A Minibinder Against a CheW-like Domain-Containing Protein

The surface that the binder covered on its target, a CheW-like domain-containing protein from Cyanobacteriota, was formed by β-strands, neighboring loops and short helical segments. It presented prolines and other nonpolar or aromatic side chains, with polar and charged groups among them. All structures and binding effects described here were inferred by computation, not measured.

Target sequence: MTSVLVSRSLPPLVKPVLKAVVFSIAGYRLALPMESVLRVVNAPPEMSASSAPQERSGMVELIHLGHLAIAVLNLYPHLSLKQSISRSVGASQGESQQGQFLVVTKVGGEICAIRVDTPPDLIELDASTIRQIPAPYQQNHPLSIASRVAVLPQGKATLAIFVLDMERVLRVIKD

Starting binder sequence: SEEGFRRMFRGLVEFLRRQGMPVSDEDLRRIDSMSIEEMLRFWARIMEEARRRGHPDADYFEVLYRWLLEDAENQ

The predicted pose of the binder on its target:
């Protein structure tokens, strides 16, 4: 049994980690709490026929997952508001081609999916690395869909993973 | 717009001050007359000071600096 690899030095009732499903959209590293993610699926072929830049402005598409009609959220238009094309996923590896995966979520009893660029990965984010996103970035900014950021020192570089707030995501979609 | 960037920048500098970085009232007032380049140099100076002092949020301030650089490129 290898449960010793789970480093939990704090009492269980204090959550020292955030178990998160991490993925990329438009060059941003984003995360959702694992408990809000139901499954990951490949995007249906009809959805992956075109690149996801702002040329197609639809932020919501419907698919059927079994008998359930599910809204698929496309966050590219929001995340590309202030970015140049050189920061886009176009410079990424072939497997991170735009929008090839769906992260199916359940938030407040509602099921929807988010179109993402990379196969999601499950990681544990140390709570001590998580910070609130400052108020100036909470309005009219690509980062307004996130409430927190995990700041991970990785040797010579510092990685940022933005923890999505689905209430904010849905607010942006309605606009 | 440069005015929108300045408003955001001022809010972020006020945040730095609340985190214990040495930002004077005069520094805050001078933001009104700084160019975008001057604002970026100001932040870089404070970020370097945070690293020198071993501030626990120095890496977080670096992330914020990178966001500011991206925002400045879009002005």
């Amino acid at each position: 049994m290898t449960s010793v690899l789970v480093s939990r030095s704090l009492p269980p009732l204090v959550k020292p980690v955030l178990k998160a499903v991490v993925f990329s959209i438009a060059g941003y590293r984003l995360a959702l709490p694992m408990e809000s993610v139901l499954r990951v699926v490949n995007a249906p072929p009809e959805m992956s026929a075109s690149s996801a830049p702002q040329e197609r402005s639809g932020m919501v598409e419907l698919i059927h997952l079994g008998h359930l009609a599910i809204a698929v959220l496309n966050l590219y238009p929001h995340l590309s508001l202030k970015q140049s094309i050189s920061r886009s996923v176009g410079a990424s590896q072939g497997e991170s081609q735009q929008g090839q995966f769906l992260v199916v979520t359940k938030v407040g009893g509602e099921i929807c999916a988010i179109r993402v660029d990379t196969p999601p990965d499950l990681i544990e984010l140390d709570a001590s690395t998580i910070r609130q996103i400052p108020a100036p970035y909470q309005q009219n900014h690509p980062l307004s869909i996130a409430s927190r950021v995990a700041v991970l020192p990785q040797g010579k570089a510092t990685l940022a993973i933005f923890v999505l707030d689905m209430e904010r995501v849905l607010r942006v979609i309605k606009d | 717009s440069e005015e929108g960037f300045r408003r955001m920048f001022r809010g972020l500098v006020e945040f730095l001050r609340r985190q214990g970085m040495p930002v004077s009232d005069e520094d805050l007032r001078r933001i009104d007359s700084m160019s975008i380049e001057e604002m970026l140099r100001f932040w870089a100076r404070i970020m370097e000071e945070a690293r020198r002092r071993g501030h626990p949020d120095a890496d977080y301030f670096e992330v914020l600096y990178r966001w500011l650089l991206e925002d400045a490129e879009n002005q």

In the starting model of the 75-residue binder, Met8, Leu12 and Phe15 of helix 1 covered the target segment from Pro134 to Tyr137. Helix 4 laid Tyr60, Val63, Leu64 and Trp67 across that segment and the strands, while Asp57, in a loop, paired with target Arg131. Each mutant was compared with its parent, the best design up to that point.

1. Binder Arg66 to Leu, together with Asn74 to Trp, underperformed in silico. Both positions lay on helix 4. Arg66 had hydrogen-bonded to the backbone of target Thr158, which a leucine side chain cannot do, and Trp74 rested against target Lys82 as the asparagine had. Binder Asp71 gained a salt bridge to Lys82, evidently without offsetting the cost of the pair. The starting design remained the parent.

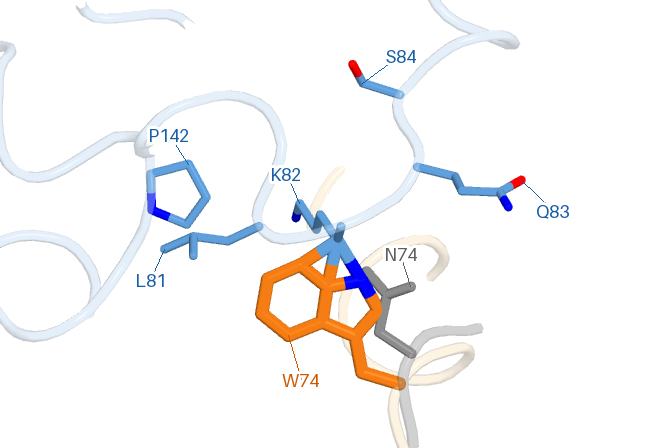
Asn74 to Trp near target Lys82 and Gln83, with the old side chain in gray, the new one in orange and target residues in blue. Only one of the repeated predictions is pictured each time, with dashes for its possible hydrogen bonds; the text goes by what most predictions agree on, which may be fewer bonds.

2. Binder Asp57 to Tyr and Asn74 to Tyr ranked about level with the parent and were not kept. Tyr57 still lay against target Arg131 but lacked the charge for a salt bridge, and Tyr74 made no lasting contact. Binder Val63 and Asp71 also lost interactions, while Leu64 reached target Tyr137. The contacts did not explain why these losses were tolerated.

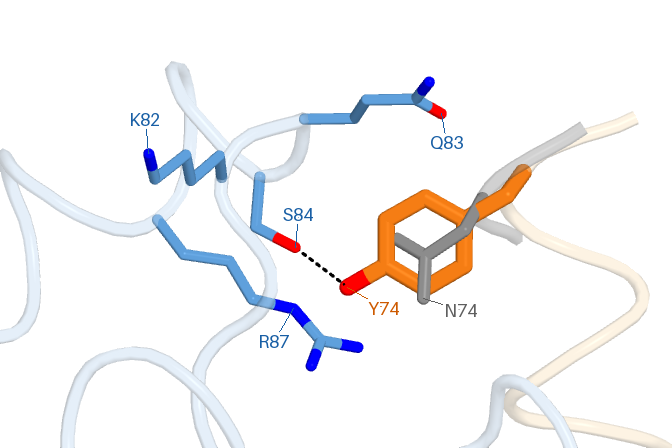
Asn74 to Tyr near target Lys82, Gln83, Ser84 and Arg87.

3. Binder Leu12 to Gln with Leu68 to Tyr gave a large predicted loss, and the mutant could not be placed reliably on the target. Leu12 had covered target Pro134, Pro136 and Tyr137, whereas Leu68 had only grazed Tyr137. A polar amide on that nonpolar patch, or a bulky ring at position 68, might have been responsible. Both substitutions were discarded.

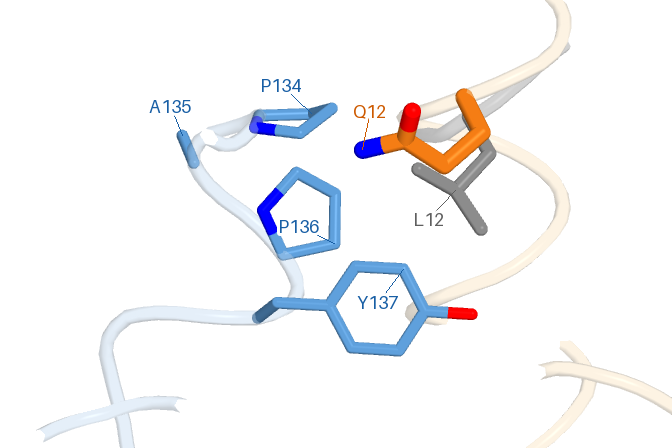
Leu12 to Gln, superimposed on the parent's pose, near target Pro134, Pro136 and Tyr137.

4. Binder Phe15 to Trp with Asp59 to Ser outperformed the parent in silico. The larger indole ring kept the phenylalanine's contact with target Pro134, and binder Leu64 gained contact with target Tyr137. Ser59, like the aspartate, only brushed target Val151 and Thr158. This comparison alone could not divide the credit, and both substitutions passed into the new parent.

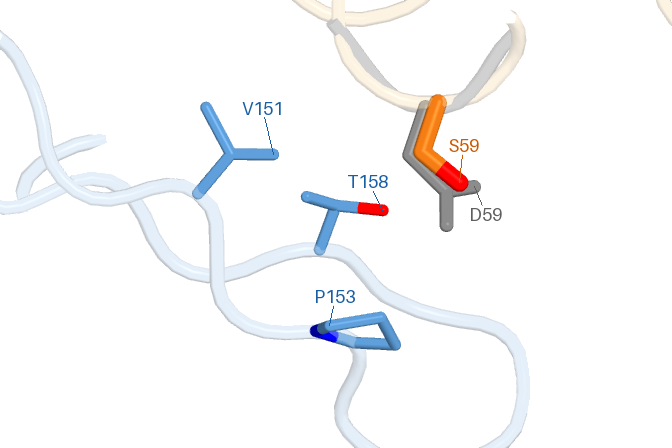
Asp59 to Ser near target Val151, Pro153 and Thr158.

5. The reversion of binder Trp15 to Phe ranked lower. Phenylalanine still met target Pro134, but the contact between binder Leu64 and target Tyr137 disappeared. Because Ser59 was unchanged, this mutant isolated a predicted benefit of tryptophan, which was retained. Its broader face may have covered the proline better or helped to position helix 4.

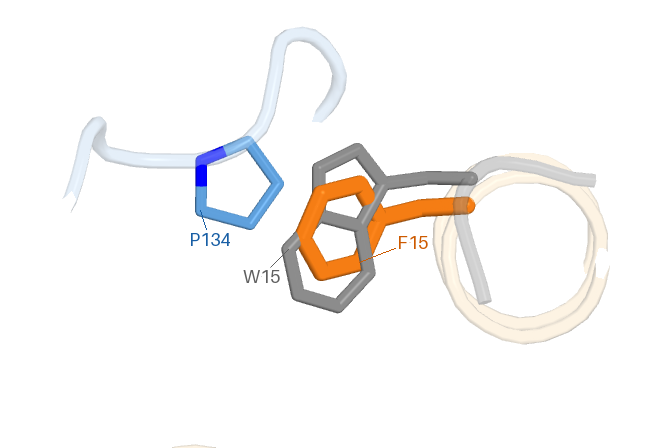
Trp15 to Phe beside target Pro134.

6. Binder Leu64 to Phe and Leu68 to Val were computed to be strongly unfavorable together and were dropped. Phe64 added target Val149 to the leucine's contacts with Pro134 and Tyr137, and both new residues formed backbone hydrogen bonds with Tyr137. However, binder Tyr60 left Val149 and switched its hydrogen bond from the backbone of target Gln132 to that of Thr129, while binder Val63 lost target Thr158. The new contacts seemed to come at the price of displacing helix 4.

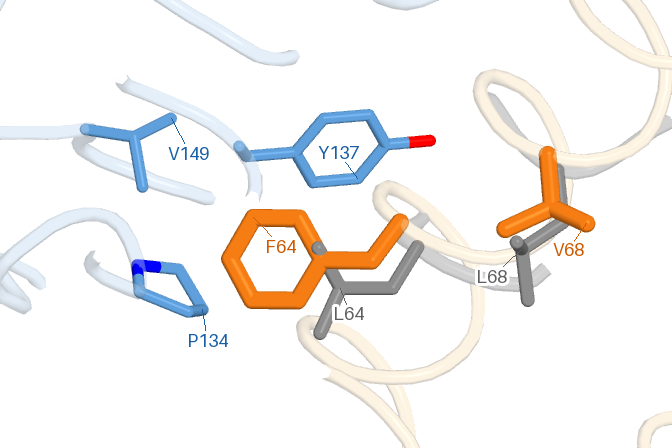
Leu64 to Phe and Leu68 to Val near target Pro134, Tyr137 and Val149.

7. Binder Glu70 to His with Asp71 to Leu, late in helix 4, produced a predicted loss. Glu70 had scarcely reached the target, whereas His70 hydrogen-bonded to target Tyr28 and touched Leu81. Leu71 lay against target Tyr137 but gave up the aspartate's hydrogen bond to His141. That bond, or the negative charges removed, may have mattered more than the added packing. The parent was unchanged.

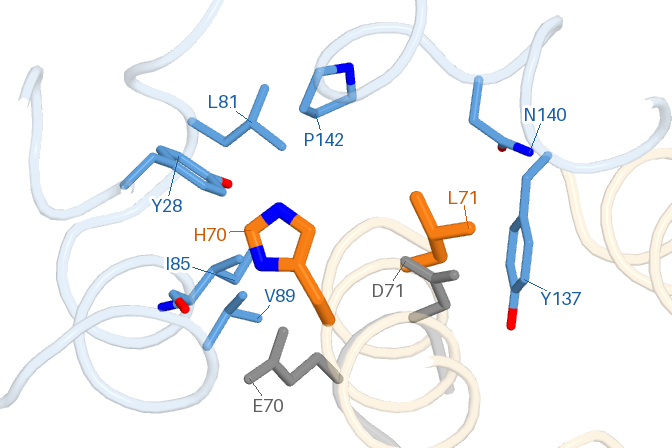
Glu70 to His and Asp71 to Leu near target Tyr28, Leu81 and Tyr137.

8. Binder Glu70 to Ile with Glu73 to Arg ranked lower and was set aside. The glutamates had been at the rim, near target Ile85, and neither replacement engaged the target steadily. Binder Met8 even gained target Pro136, so the contacts offered no clear explanation. A less negative helix may have been a poorer match for the basic target residues nearby.

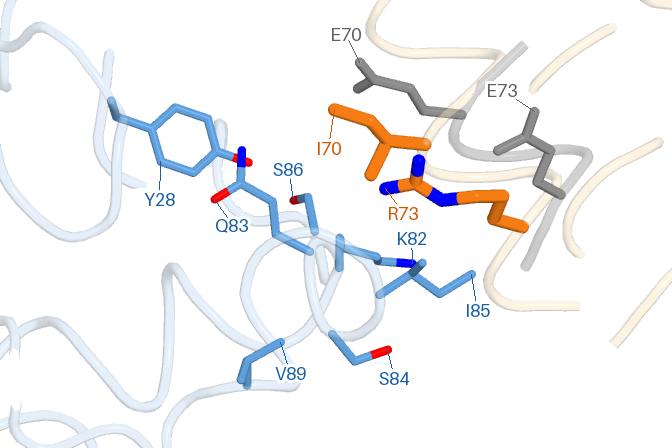
Glu70 to Ile and Glu73 to Arg near target Lys82, Ile85 and Ser86.

9. Binder Leu64 to Phe, made alone, underperformed by a wide margin in silico. The ring kept the leucine's contacts with target Pro134 and Tyr137, but binder Tyr60 again exchanged target Gln132 for Thr129, and binder Val63 again lost target Thr158. Phenylalanine thus sufficed for a large predicted loss without Val68, probably because it was too bulky for the site. Leucine stayed.

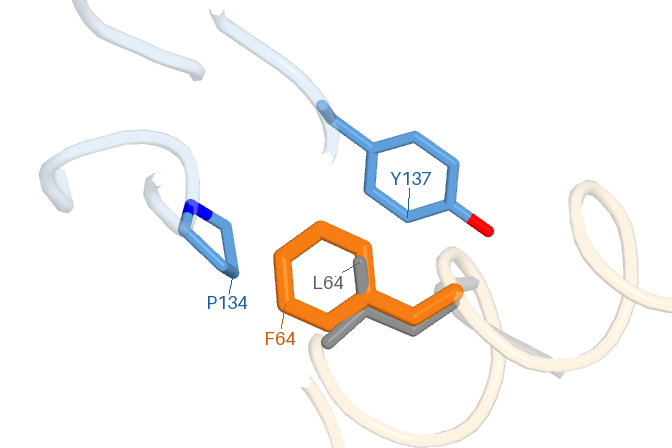
Leu64 to Phe beside target Pro134 and Tyr137.

10. Binder Met8 to Phe with Ser59 to Tyr gave a predicted gain and became the parent. Met8 had contacted target Tyr137, and Phe8 reached Pro136 as well. Where the small serine had made only glancing contact, Tyr59 lay on target Val151 and Pro153 and hydrogen-bonded to Thr158. Either ring could have helped by covering more nonpolar surface, even though binder Leu64 lost touch with Tyr137.

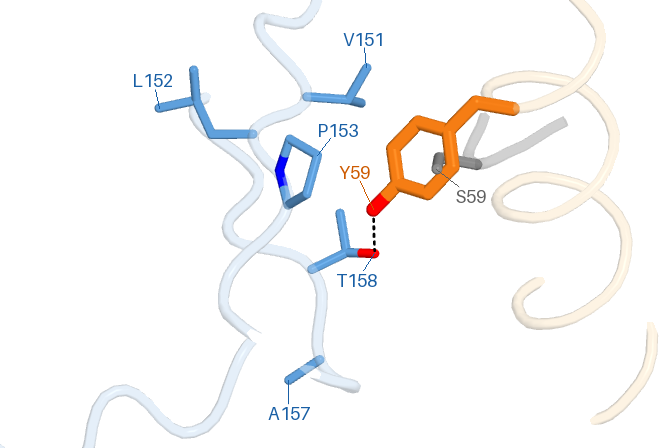
Ser59 to Tyr near target Val151, Pro153 and Thr158.

11. Binder Tyr59 to Asp, which restored the starting residue, was computed to be unfavorable. The short, charged side chain hardly reached target Val151 and Thr158, and both position 59 and binder Arg66 lost hydrogen bonds to Thr158. This suggested that a ring suited the largely nonpolar patch, although it left the contribution of Phe8 unresolved. Tyr59 was kept.

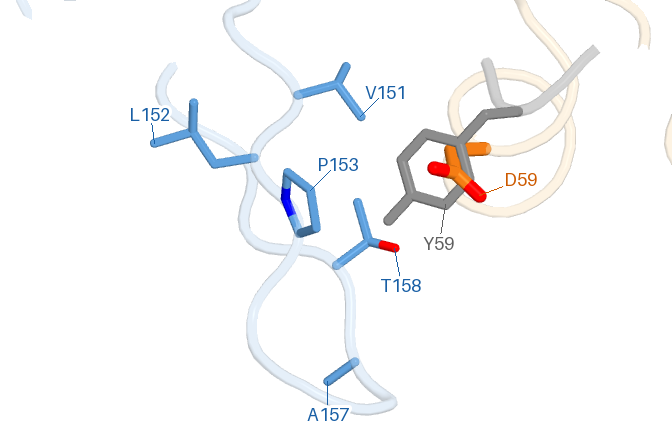
Tyr59 to Asp near target Val151, Pro153 and Thr158.

12. Binder Tyr60 to Asp ranked far lower, and no dependable bound arrangement emerged. The tyrosine had rested on target Arg131, Val149 and Val151 while hydrogen-bonding to the backbone of Gln132. Aspartate offered a charge complementary to the arginine, but presumably could neither cover the valines nor reach that backbone. The parent kept its tyrosine.

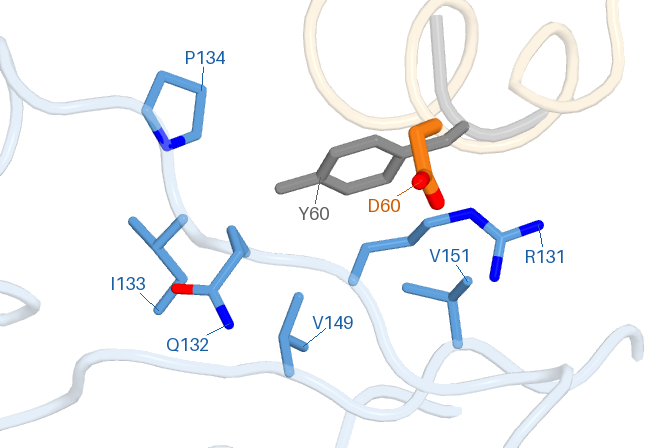
Tyr60 to Asp, superimposed on the parent's pose, near target Arg131, Gln132, Val149 and Val151.

13. Binder Trp67 to Leu ranked higher and was carried forward. Leucine preserved the contacts with target Tyr137, Leu143 and Phe162 while giving up Ile85 and Val149. Elsewhere on helix 4, Tyr60 gained target Pro134, Val63 gained target Ala160, and Glu62 hydrogen-bonded to target Thr158, although Tyr59 and Arg66 lost interactions. The smaller hydrophobic side chain may have let the helix settle into a better fit.

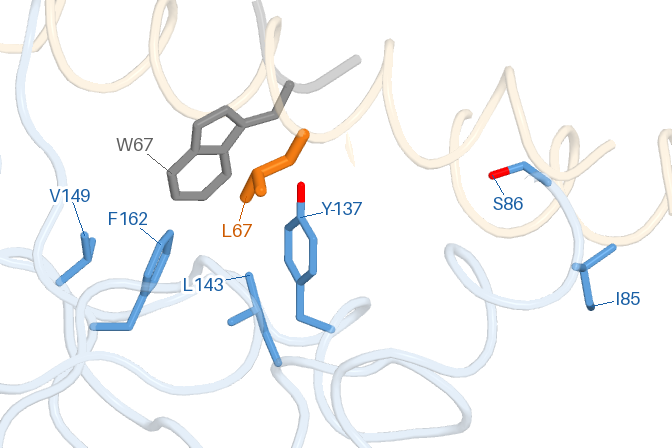
Trp67 to Leu near target Tyr137, Leu143, Val149 and Phe162.

14. Binder Arg66 to His was computed to be roughly neutral and was not adopted. The arginine's hydrogen bond to the backbone of target Thr158 vanished, and the shorter histidine found no stable partner. That bond therefore appeared to contribute little in this parent, perhaps because water could satisfy the same groups.

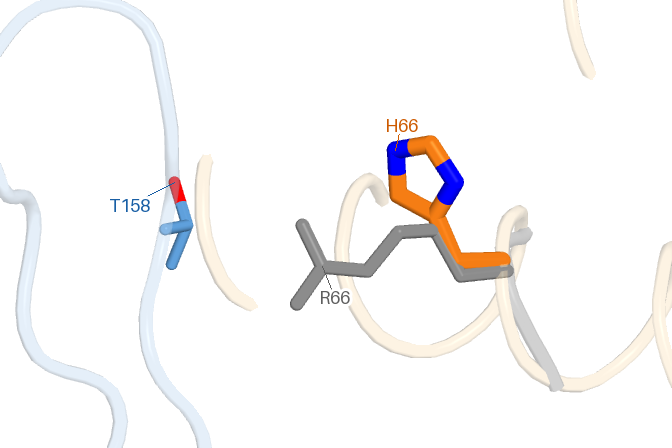
Arg66 to His near target Thr158.

15. Binder Phe8 to Ile with Asp71 to Ala caused a large predicted loss. Phe8 had spanned target Pro136, Tyr137 and His141, but isoleucine reached only Pro136. Alanine could not replace the aspartate's hydrogen bond to His141, so both positions released that histidine. Binder Asp57 also lost its packing against target Arg131. The separate costs of the substitutions were unknown, and neither was retained.

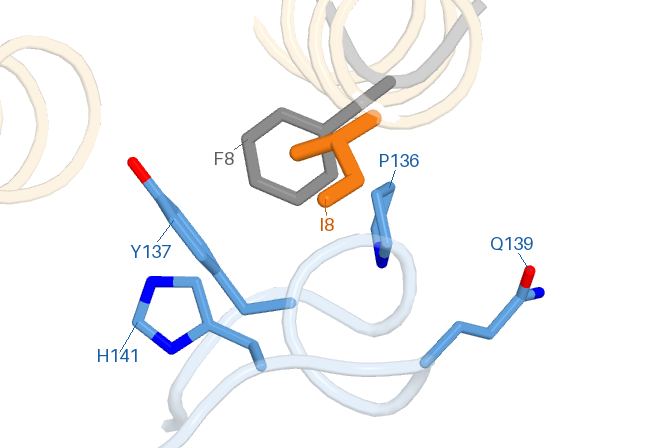
Phe8 to Ile near target Pro136, Tyr137 and His141.

16. Binder Leu12 to Val with Tyr60 to Ser underperformed severely in silico and was rejected, having yielded no credible docked structure. Leu12 had contacted target Pro134 and Tyr137, and Tyr60 had stretched from Pro134 across the strands. Removing the tyrosine was a plausible cause, given mutant 12, but the shorter valine could also have contributed.

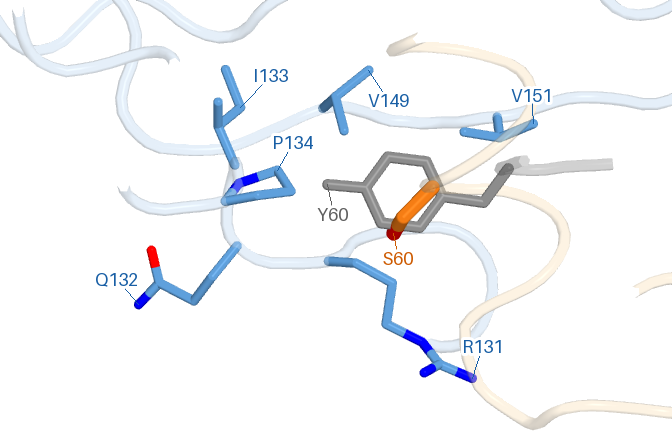
Tyr60 to Ser, superimposed on the parent's pose, near target Arg131, Pro134, Val149 and Val151.

17. Binder Asp57 to Ser ranked lower, leaving the parent in place. The salt bridge to target Arg131 was lost, and serine only skimmed that residue. Tyrosine had also lacked the bridge in the roughly neutral mutant 2, but had still packed against the arginine. Some substantial contact with Arg131 thus seemed useful, although that earlier mutant had a different parent and a second substitution.

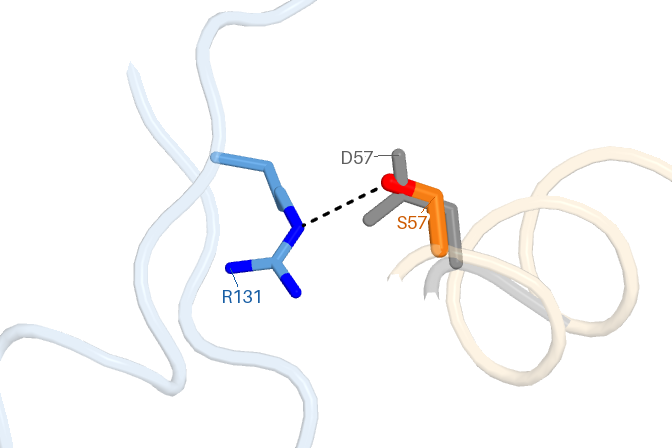
Asp57 to Ser beside target Arg131.

The best design was mutant 13, which ranked far higher than the starting binder and had a confidently predicted interface. It carried Met8 to Phe, Phe15 to Trp, Asp59 to Tyr and Trp67 to Leu.

Final binder sequence: SEEGFRRFFRGLVEWLRRQGMPVSDEDLRRIDSMSIEEMLRFWARIMEEARRRGHPDAYYFEVLYRLLLEDAENQ

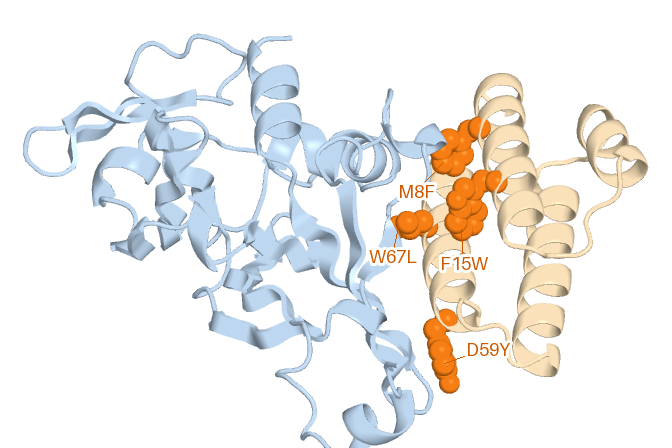
The final complex, with the target in pale blue, the binder in pale orange and side chains that differ from the start as orange spheres.

The predictions favored a binder that covered the target's Pro134 to Tyr137 segment and adjoining strands with hydrophobic side chains of well-matched size. On helix 1 this meant tryptophan at position 15, along with Phe8 and Leu12, which were varied only in double mutants. On helix 4 it meant Tyr60 against target Arg131, Val149 and Val151, Tyr59 toward target Pro153, and leucines at positions 64 and 67, with the unvaried Val63 completing the face. Among polar groups, the predictions favored Asp57 opposite target Arg131 and, less certainly, Asp71 opposite target His141, whereas position 66 tolerated histidine.

They disfavored small polar residues in place of either tyrosine, phenylalanine at position 64, tryptophan at position 67, and the paired substitutions that removed acidic residues from the end of helix 4. Larger rings were computed to help at positions 15 and 59, but at 64 and 67 the target appeared to prefer the closer fit of leucine.